User: The target is a DUF1488 domain-containing protein from Stenotrophomonas.

Target sequence: MSEEWIIQIQGYIRRGDARIAAEVCVSTPESVAGETEYRCRVRLSPFWGREVEIAGMDSQQAEKLATDFAKSIIGDELLEDEAGQRIQW

Starting minibinder: QDEEDEKLFEELIDAVAKFADASPKDREEYAKKAEKKAEELKKVTTSKRLKRKLAIIKYLFYQANYSKHSDAGKKQLKEFIEEFKKEKQ

Predicted structure:
């Protein structure tokens, strides 16, 4: 079974002369048995060291809140691809 | 400045912890206090580390404050509160 992502970015950030691998991933909202909320898992390496779950009352809200959260954590950092081109997301 | 920002963050964490433990009658009061502290810190902090911690707490607080069935949300909020308290020296 594959994980599904609404945002899946594998790229780099610059730190001095080096490039550091970076990951920005937001999962498709999932409901959990026994809960009424939808949850997105958010991975933001290396900006934060562990996955954060962001919940919403429906799929649309969960997506919006999780995406906004990811943007808040990343702020003005520039993500680049292997060729050094800016990744827009 | 950093010491004052850390103190404000500690006050925010305390307010959020009280919100999480409050009875339904008192919850709104602690939520208002938490929101006020978060806005105060947002206006003054320049530290990326504190901005990211603030973002995590705000989104988890929002999740816990507005969800009718947020047991998992409160659990994650409390886990991050403890994590942030342990980081304080």
């Amino acid at each position: 079974m594959s994980e599904e992502w609404i945002i899946q970015i594998q790229g780099y950030i610059r730190r001095g002369d080096a490039r550091i691998a970076a990951e920005v991933c937001v999962s498709t909202p999932e409901s959990v048995a026994g809960e009424t909320e939808y949850r997105c898992r958010v991975r933001l390496s290396p900006f934060w060291g562990r996955e954060v779950e962001i919940a919403g009352m429906d799929s649309q809200q969960a997506e919006k809140l999780a995406t906004d959260f990811a943007k808040s954590i990343i702020g003005d950092e520039l993500l680049e691809d292997e060729a050094g081109q800016r990744i827009q997301w | 400045q950093d010491e004052e920002d850390e103190k404000l963050f500690e006050e925010l964490i305390d307010a959020v912890a009280k919100f999480a433990d409050a009875s339904p009658k008192d919850r709104e009061e602690y939520a208002k206090k938490a929101e006020k502290k978060a806005e105060e810190l947002k206006k003054v902090t320049t530290s990326k580390r504190l901005k990211r911690k603030l973002a995590i707490i705000k989104y988890l607080f929002y999740q816990a404050n507005y969800s009718k069935h947020s047991d998992a949300g409160k659990k994650q909020l409390k886990e991050f509160i403890e994590e942030f308290k342990k980081e304080k020296q």

Advisor: All structures and binding effects here are computed, not measured, and may be mistaken.

User: Binder Lys53 rests on target Trp48, binder His69 grazes target Thr36 and Glu37, and binder Gln76 hydrogen-bonds to the backbone of target Glu53. Does combining K53L, H69R and Q76M help or hurt?

Advisor: It hurts badly in the predictions, leaving no reliable binding pose. Methionine cannot donate glutamine's hydrogen bond, which may contribute, but any of the three mutations could be responsible.

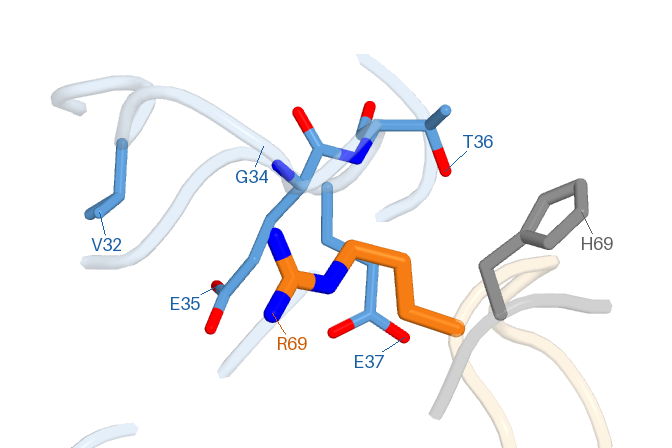
H69R overlaid on the earlier pose near target Thr36 and Glu37, with the old side chain gray, the new one orange and target residues blue. Throughout, dashed lines are the polar contacts of just the one model drawn; the text goes by what most predictions agree on, which may be fewer bonds.

User: Binder Ala55 brushes target Phe69, Ser72 and Ile73, binder Ile56 contacts target Trp48 and Phe69, and binder Gln63 hydrogen-bonds to target Ala55's backbone. So if I introduce A55I, I56T and Q63I, does binding go down?

Advisor: Yes, predicted binding drops sharply, and no convincing complex emerges. Polar threonine may suit the aromatic patch poorly, and Q63I removes a hydrogen-bonding group, though their effects are not separated.

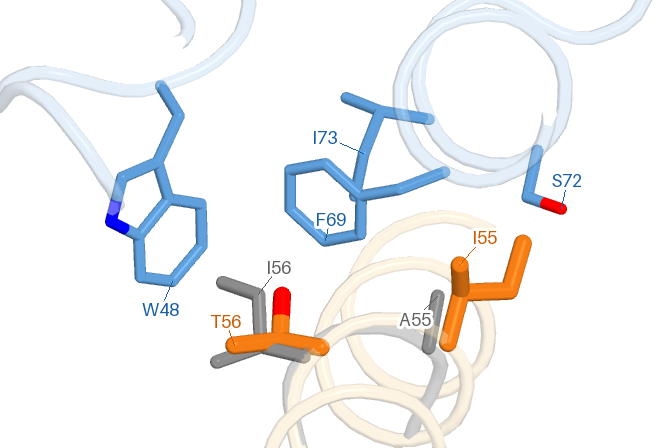
A55I and I56T overlaid on the earlier pose, beside target Trp48, Phe69, Ser72 and Ile73.

User: Binder Tyr59 lies against target Asp68 and Phe69. Claim: the Y59D variant and the running best bind about equally. True or false?

Advisor: False; it is predicted to bind far worse, with no dependable pose. Aspartate probably sacrifices ring packing while bringing a negative charge near target Asp68.

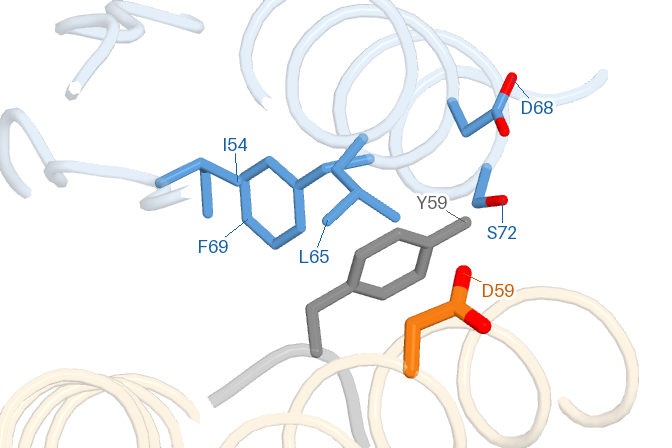
Y59D beside target Leu65, Asp68 and Phe69.

User: Binder Leu60 only skims target Val52, Glu53 and Ile54. Would L60F make a stronger or a weaker candidate?

Advisor: Much weaker, the predictions suggest, and its placement is uncertain. There may be too little room for a rigid ring against this target strand.

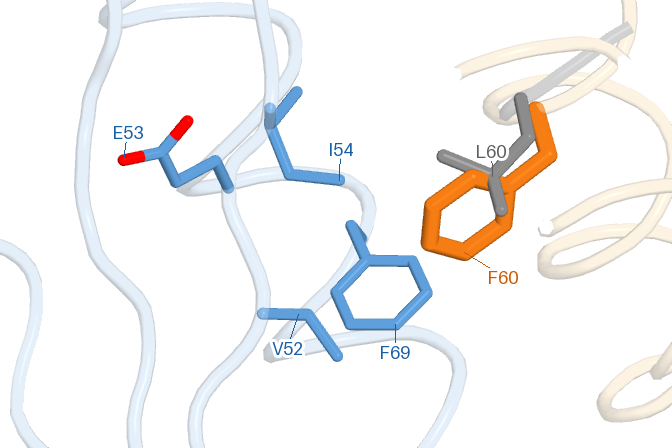
L60F near target Val52, Glu53 and Ile54.

User: Binder Ile56 contacts target Trp48 and Phe69, binder Phe80 contacts target Trp48 and Arg50, and binder Glu83 forms a salt bridge with that arginine. Do I56V, F80Q and E83Y together help or hurt?

Advisor: They hurt predicted binding greatly, and no clear pose remains. Reduced hydrophobic packing and the missing charge pair are both plausible causes.

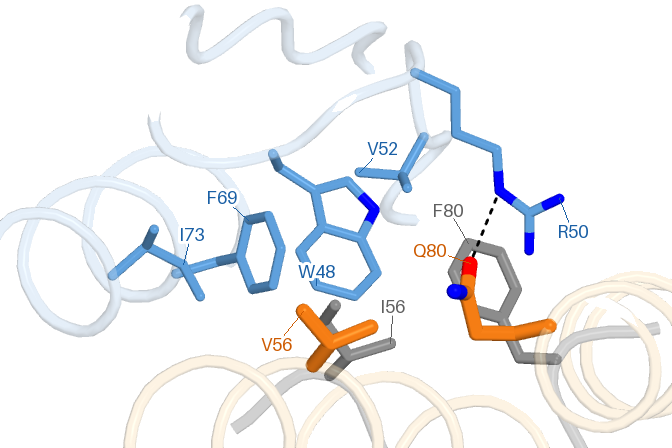
I56V and F80Q around target Trp48, Arg50 and Phe69.

User: So if I introduce only E83Q, changing that partner of target Arg50, does binding go down?

Advisor: Yes, it is expected to drop steeply, with no trustworthy pose. Glutamine is about glutamate's size but neutral, which suggests that the charge itself matters.

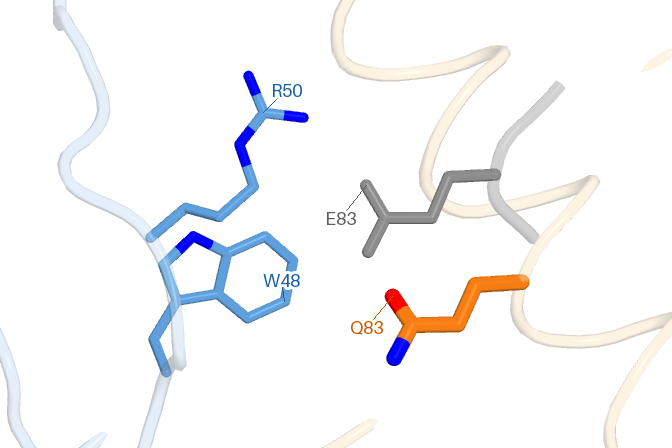
E83Q beside target Trp48 and Arg50.

User: Binder Gln63 hydrogen-bonds to target Ala55's backbone and binder Ser67 to target Glu37, while binder Ala72 grazes target Glu35 and Arg39. Claim: a design with Q63S, S67L and A72S binds about as well as the running best. True or false?

Advisor: False; it is predicted to bind better and replaces the starting design as the running best. Binder Leu67 covers target Ala55, Gly56 and Met57, binder Ser72 hydrogen-bonds to target Arg39, and binder Ser63 just reaches target Ala55. The new packing and bond may together outweigh the bonds lost.

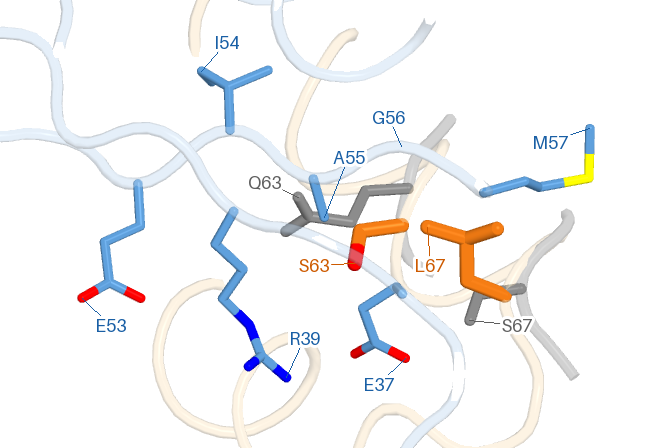
S67L and Q63S near target Glu37, Ala55, Gly56 and Met57.

User: Binder Glu79 now hardly reaches target Arg50, while binder Phe80 contacts target Trp48, Arg50 and Val52. Would E79Q with F80V be a stronger or a weaker candidate?

Advisor: Far weaker, as modelled. Binder Gln79 hydrogen-bonds to target Arg50, but binder Val80 retains only target Trp48, which binder Arg52 and Lys53 stop touching. Losing the large ring may loosen this cluster, despite contacts gained elsewhere.

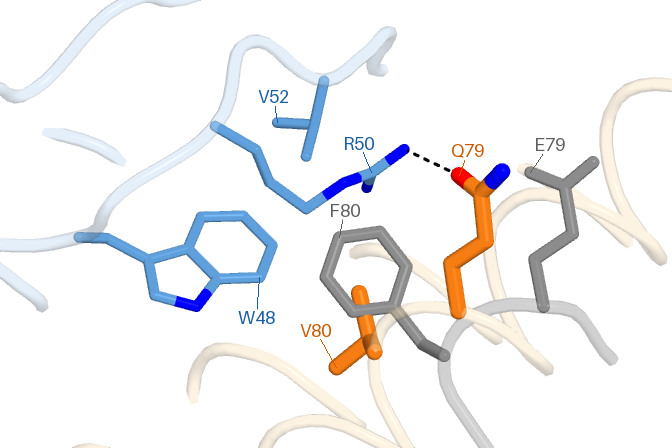
F80V and E79Q beside target Trp48, Arg50 and Val52.

User: Ser70, in the binder's loop, hydrogen-bonds to target Glu37. Does S70N help or hurt?

Advisor: Neither, by prediction, so serine stays. Binder Asn70 has no lasting contact, but binder Leu67 and the backbone of binder His69 now engage target Glu37, possibly compensating.

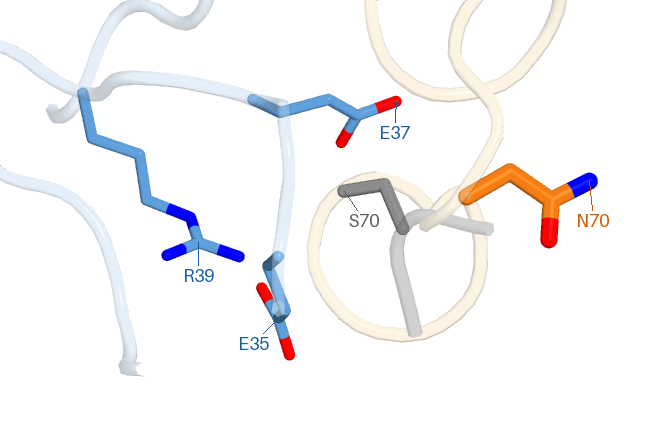
S70N near target Glu35, Glu37 and Arg39.

User: Binder Tyr59 now sits against target Ile54, Leu65, Asp68 and Phe69. So if I introduce Y59N, does binding go down?

Advisor: Yes, computed binding drops. Asparagine keeps target Ile54 and Phe69 but loses Leu65 and Asp68, probably because it is too small and polar to cover this largely hydrophobic surface.

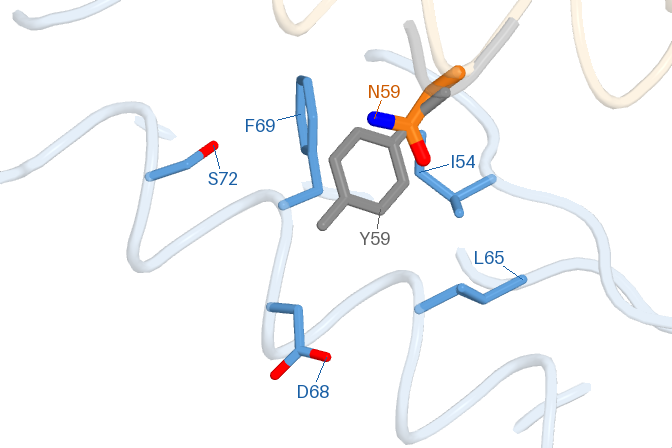
Y59N facing target Ile54, Leu65, Asp68 and Phe69.

User: Binder Ala55 brushes target Phe69, Ser72 and Ile73. Binder Tyr62 hydrogen-bonds to target Gln61 and contacts target Leu65, and binder Leu67 covers target Ala55 through Met57. Claim: A55I, Y62H and L67I together leave binding about equal. True or false?

Advisor: True, about equal in the predictions, so the running best stands. Binder Ile55 packs where alanine only brushed, and binder Ile67 adds target Glu37. However, binder His62 loses the hydrogen bond and most packing, and binder Phe80 leaves target Trp48. Gains and losses may cancel.

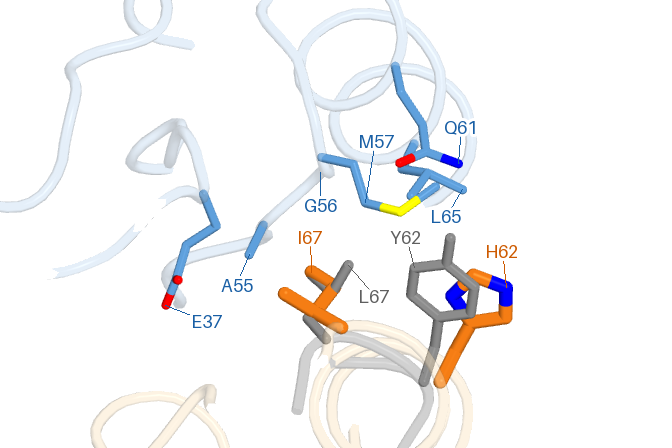
L67I and Y62H near target Glu37, Met57, Gln61 and Leu65.

User: Would Y59G, removing the binder's ring from target Ile54, Leu65, Asp68 and Phe69, make a stronger or a weaker candidate?

Advisor: Much weaker, by prediction, without a credible pose. Glycine offers no side chain for packing and may also destabilize the binder's third helix.

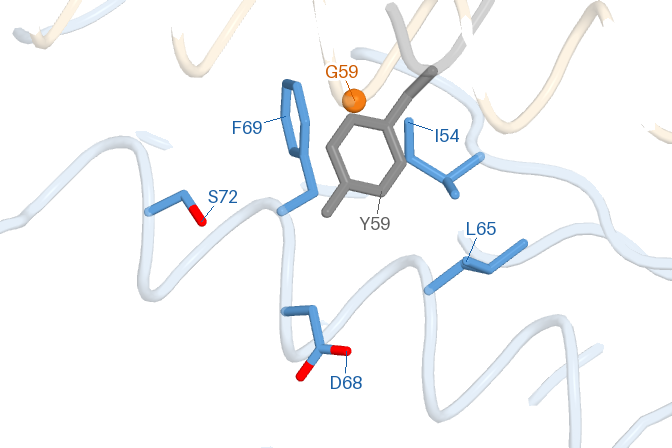
Y59G opposite target Ile54, Leu65, Asp68 and Phe69.

User: Binder Lys53 and Phe80 both touch target Trp48, and the phenylalanine also meets target Arg50 and Val52. Does K53A with F80Y help or hurt?

Advisor: It hurts modelled binding severely, leaving the pose unresolved. Alanine may be too short to reach the tryptophan, or tyrosine's hydroxyl may fit poorly; this design cannot tell which.

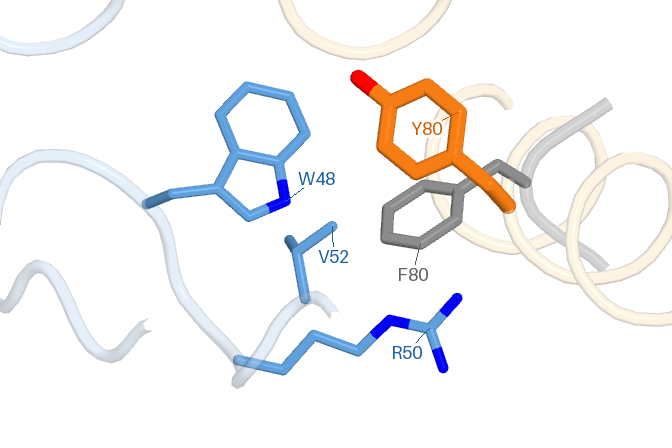
F80Y overlaid on the earlier pose, beside target Trp48, Arg50 and Val52.

User: Binder Lys53 rests on target Trp48, and binder Glu83 pairs with target Arg50. So if I introduce K53R and E83W, does binding go down?

Advisor: Yes, the predicted drop is large. Binder Trp83 reaches target Trp48, but the salt bridge is gone, binder Arg53 has no stable contact, and binder Arg52 leaves target Phe47 and Trp48. As with E83Q, the lost charge probably contributes.

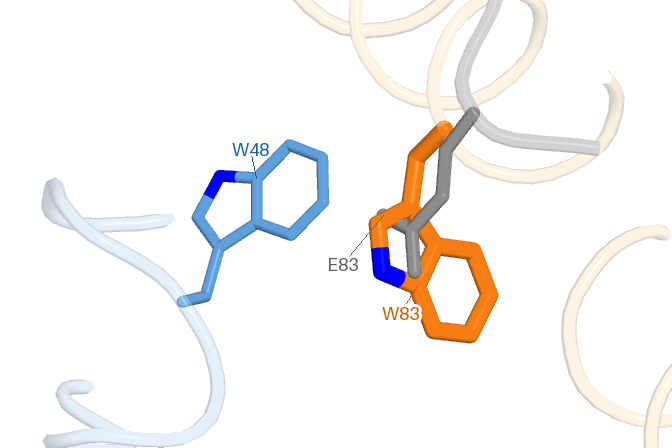
E83W beside target Trp48, with the old binder overlaid on the new pose.

User: Binder Ala55 still only brushes target Phe69, Ser72 and Ile73, and binder Tyr66 has no consistent target contact. Claim: the A55I, Y66Q design and the running best bind about equally. True or false?

Advisor: False; it is computed to bind better and becomes the running best. Binder Ile55 packs against all three, while binder Gln66 contacts target Met57 and hydrogen-bonds to target Gln61. Binder Ser63 also gains a hydrogen bond to target Ala55's backbone, though binder Phe80 loses target Trp48. Filling a gap and adding polar contacts may both help, but neither mutation is tested alone.

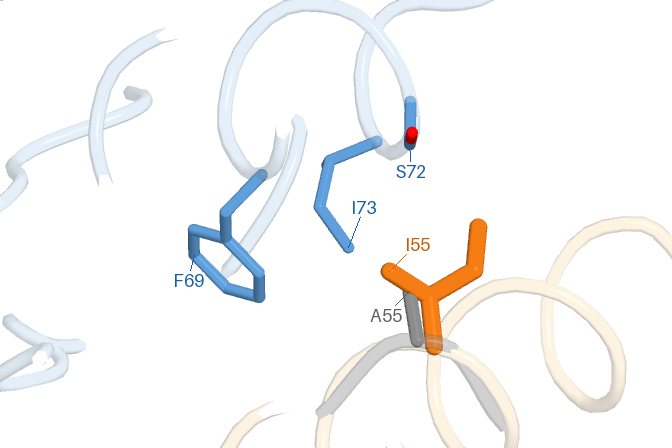
A55I against target Phe69, Ser72 and Ile73.

User: Binder Phe61 makes no sustained contact with the target. Would F61L be a stronger or a weaker candidate?

Advisor: Stronger, it seems from the predictions, and it becomes the running best. Leucine makes no sustained contact either, so the contacts do not explain the gain.

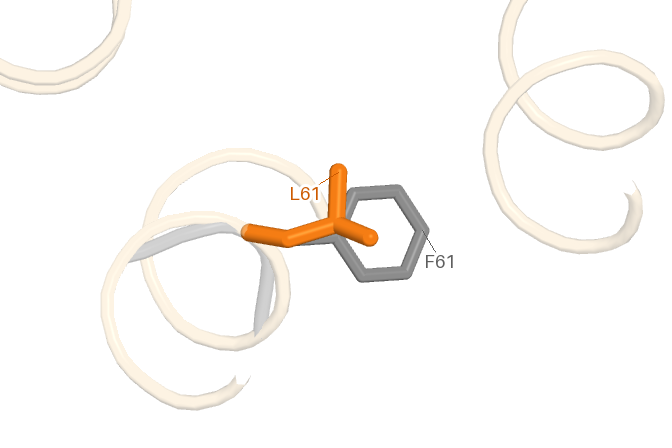
F61L, with no target residue close enough to draw.

User: Binder Glu4 is off the interface, binder Arg49 leans on target Trp48, and binder Tyr62 on target Leu65. Do E4Q, R49K and Y62F together help or hurt?

Advisor: They hurt predicted binding. Binder Phe62 keeps target Leu65, whereas binder Lys49 scarcely reaches target Trp48. Arginine's flat guanidinium group may suit that ring better, although the other mutations could contribute.

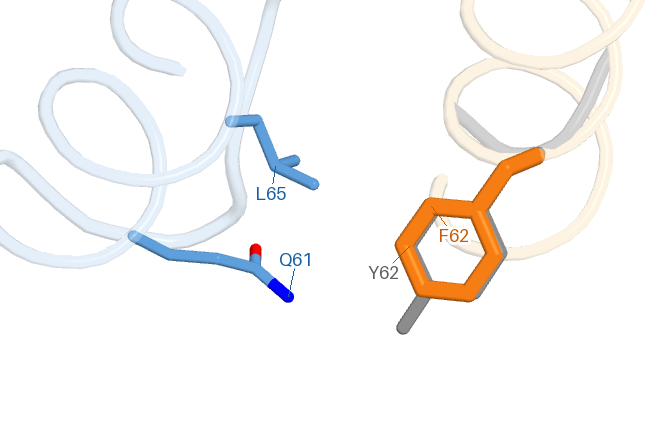
Y62F near target Gln61 and Leu65.

User: Binder Tyr59 contacts target Leu65, Asp68 and Phe69. Binder Ser72 hydrogen-bonds to target Glu35, Glu37 and Arg39, and binder Gln76 to target Glu53's backbone. So if I introduce Y59L, S72N and Q76V, does binding go down?

Advisor: Yes, modelled binding falls a long way, and the pose shifts. Binder Leu59 keeps tyrosine's partners, but binder Asn72 trades serine's hydrogen bonds for one to target Glu53's backbone, and binder Val76 merely contacts target Val52. Binder Lys48 also loses its salt bridge to target Glu77. Disrupted polar contacts are a plausible cause.

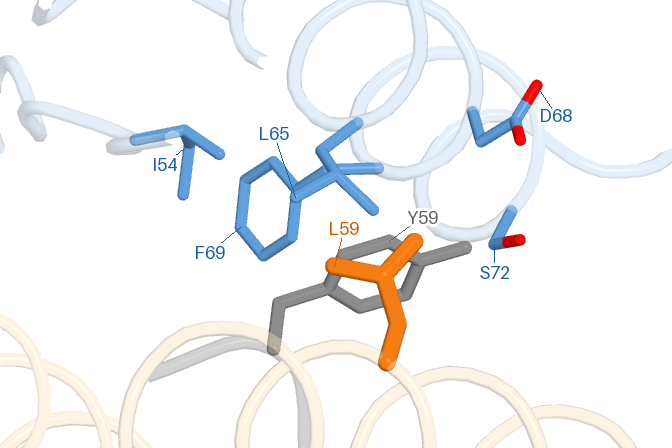
Y59L beside target Leu65, Asp68 and Phe69.

User: Binder Arg49 and Lys53 both rest on target Trp48, while binder Glu79 has no regular partner. Claim: R49K, K53Q and E79D together leave binding about equal. True or false?

Advisor: False; this design is predicted to bind worse. Binder Gln53 keeps target Trp48, but binder Lys49 only grazes it, and binder Asp79 hardly meets target Arg50. Both designs containing R49K fare worse, hinting that the arginine's packing matters without isolating it.

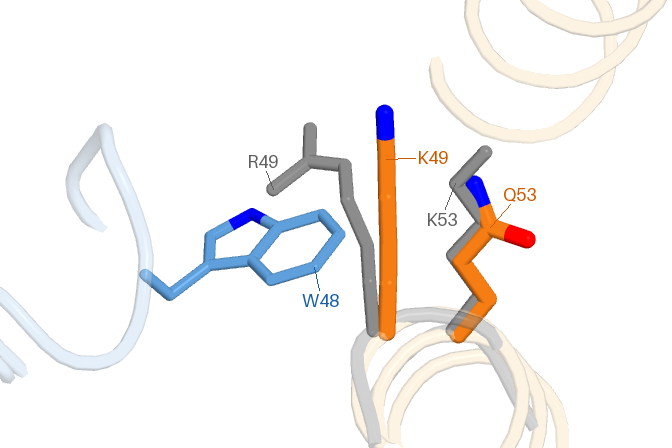
K53Q and R49K around target Trp48.

User: Which design is best overall?

Advisor: The one carrying A55I, F61L, Q63S, Y66Q, S67L and A72S. It is predicted to bind far better than the start, with a confidently modelled interface.

Final sequence: QDEEDEKLFEELIDAVAKFADASPKDREEYAKKAEKKAEELKKVTTSKRLKRKLIIIKYLLYSANQLKHSDSGKKQLKEFIEEFKKEKQ

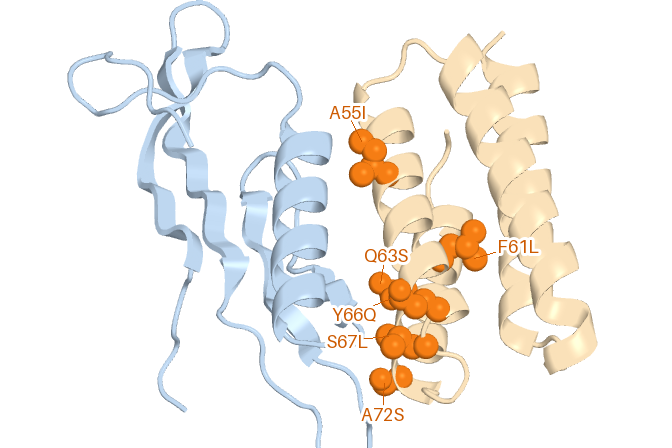
The whole final complex, with the target pale blue, the binder pale orange and side chains that differ from the start as orange spheres.

User: What does this target want from a binder?

Advisor: The predictions favor substantial side chains along the binder's third helix. Binder Ile55, Ile56 and Tyr59 surround target Phe69, with the clearest evidence for the tyrosine. Binder Arg49, Arg52 and Lys53, joined by Phe84 from the fourth helix, cover target Trp48. Beside target Arg50, the predictions favor a negative charge at binder position 83 and, less certainly, phenylalanine at 80.

The favored design also has hydrophobic binder Leu67 against target Met57, salt bridges from binder Lys48 and Arg52 to target Glu77, and hydrogen bonds from binder Ser63, Gln66, Ser72 and Gln76, though their separate contributions are unknown. Leucine is preferred to phenylalanine at binder position 61, for reasons that remain unclear.

The predictions argue against small polar residues or glycine at binder position 59, phenylalanine at 60, neutralizing 83, and combinations that thin the packing around target Trp48 without making up for it elsewhere.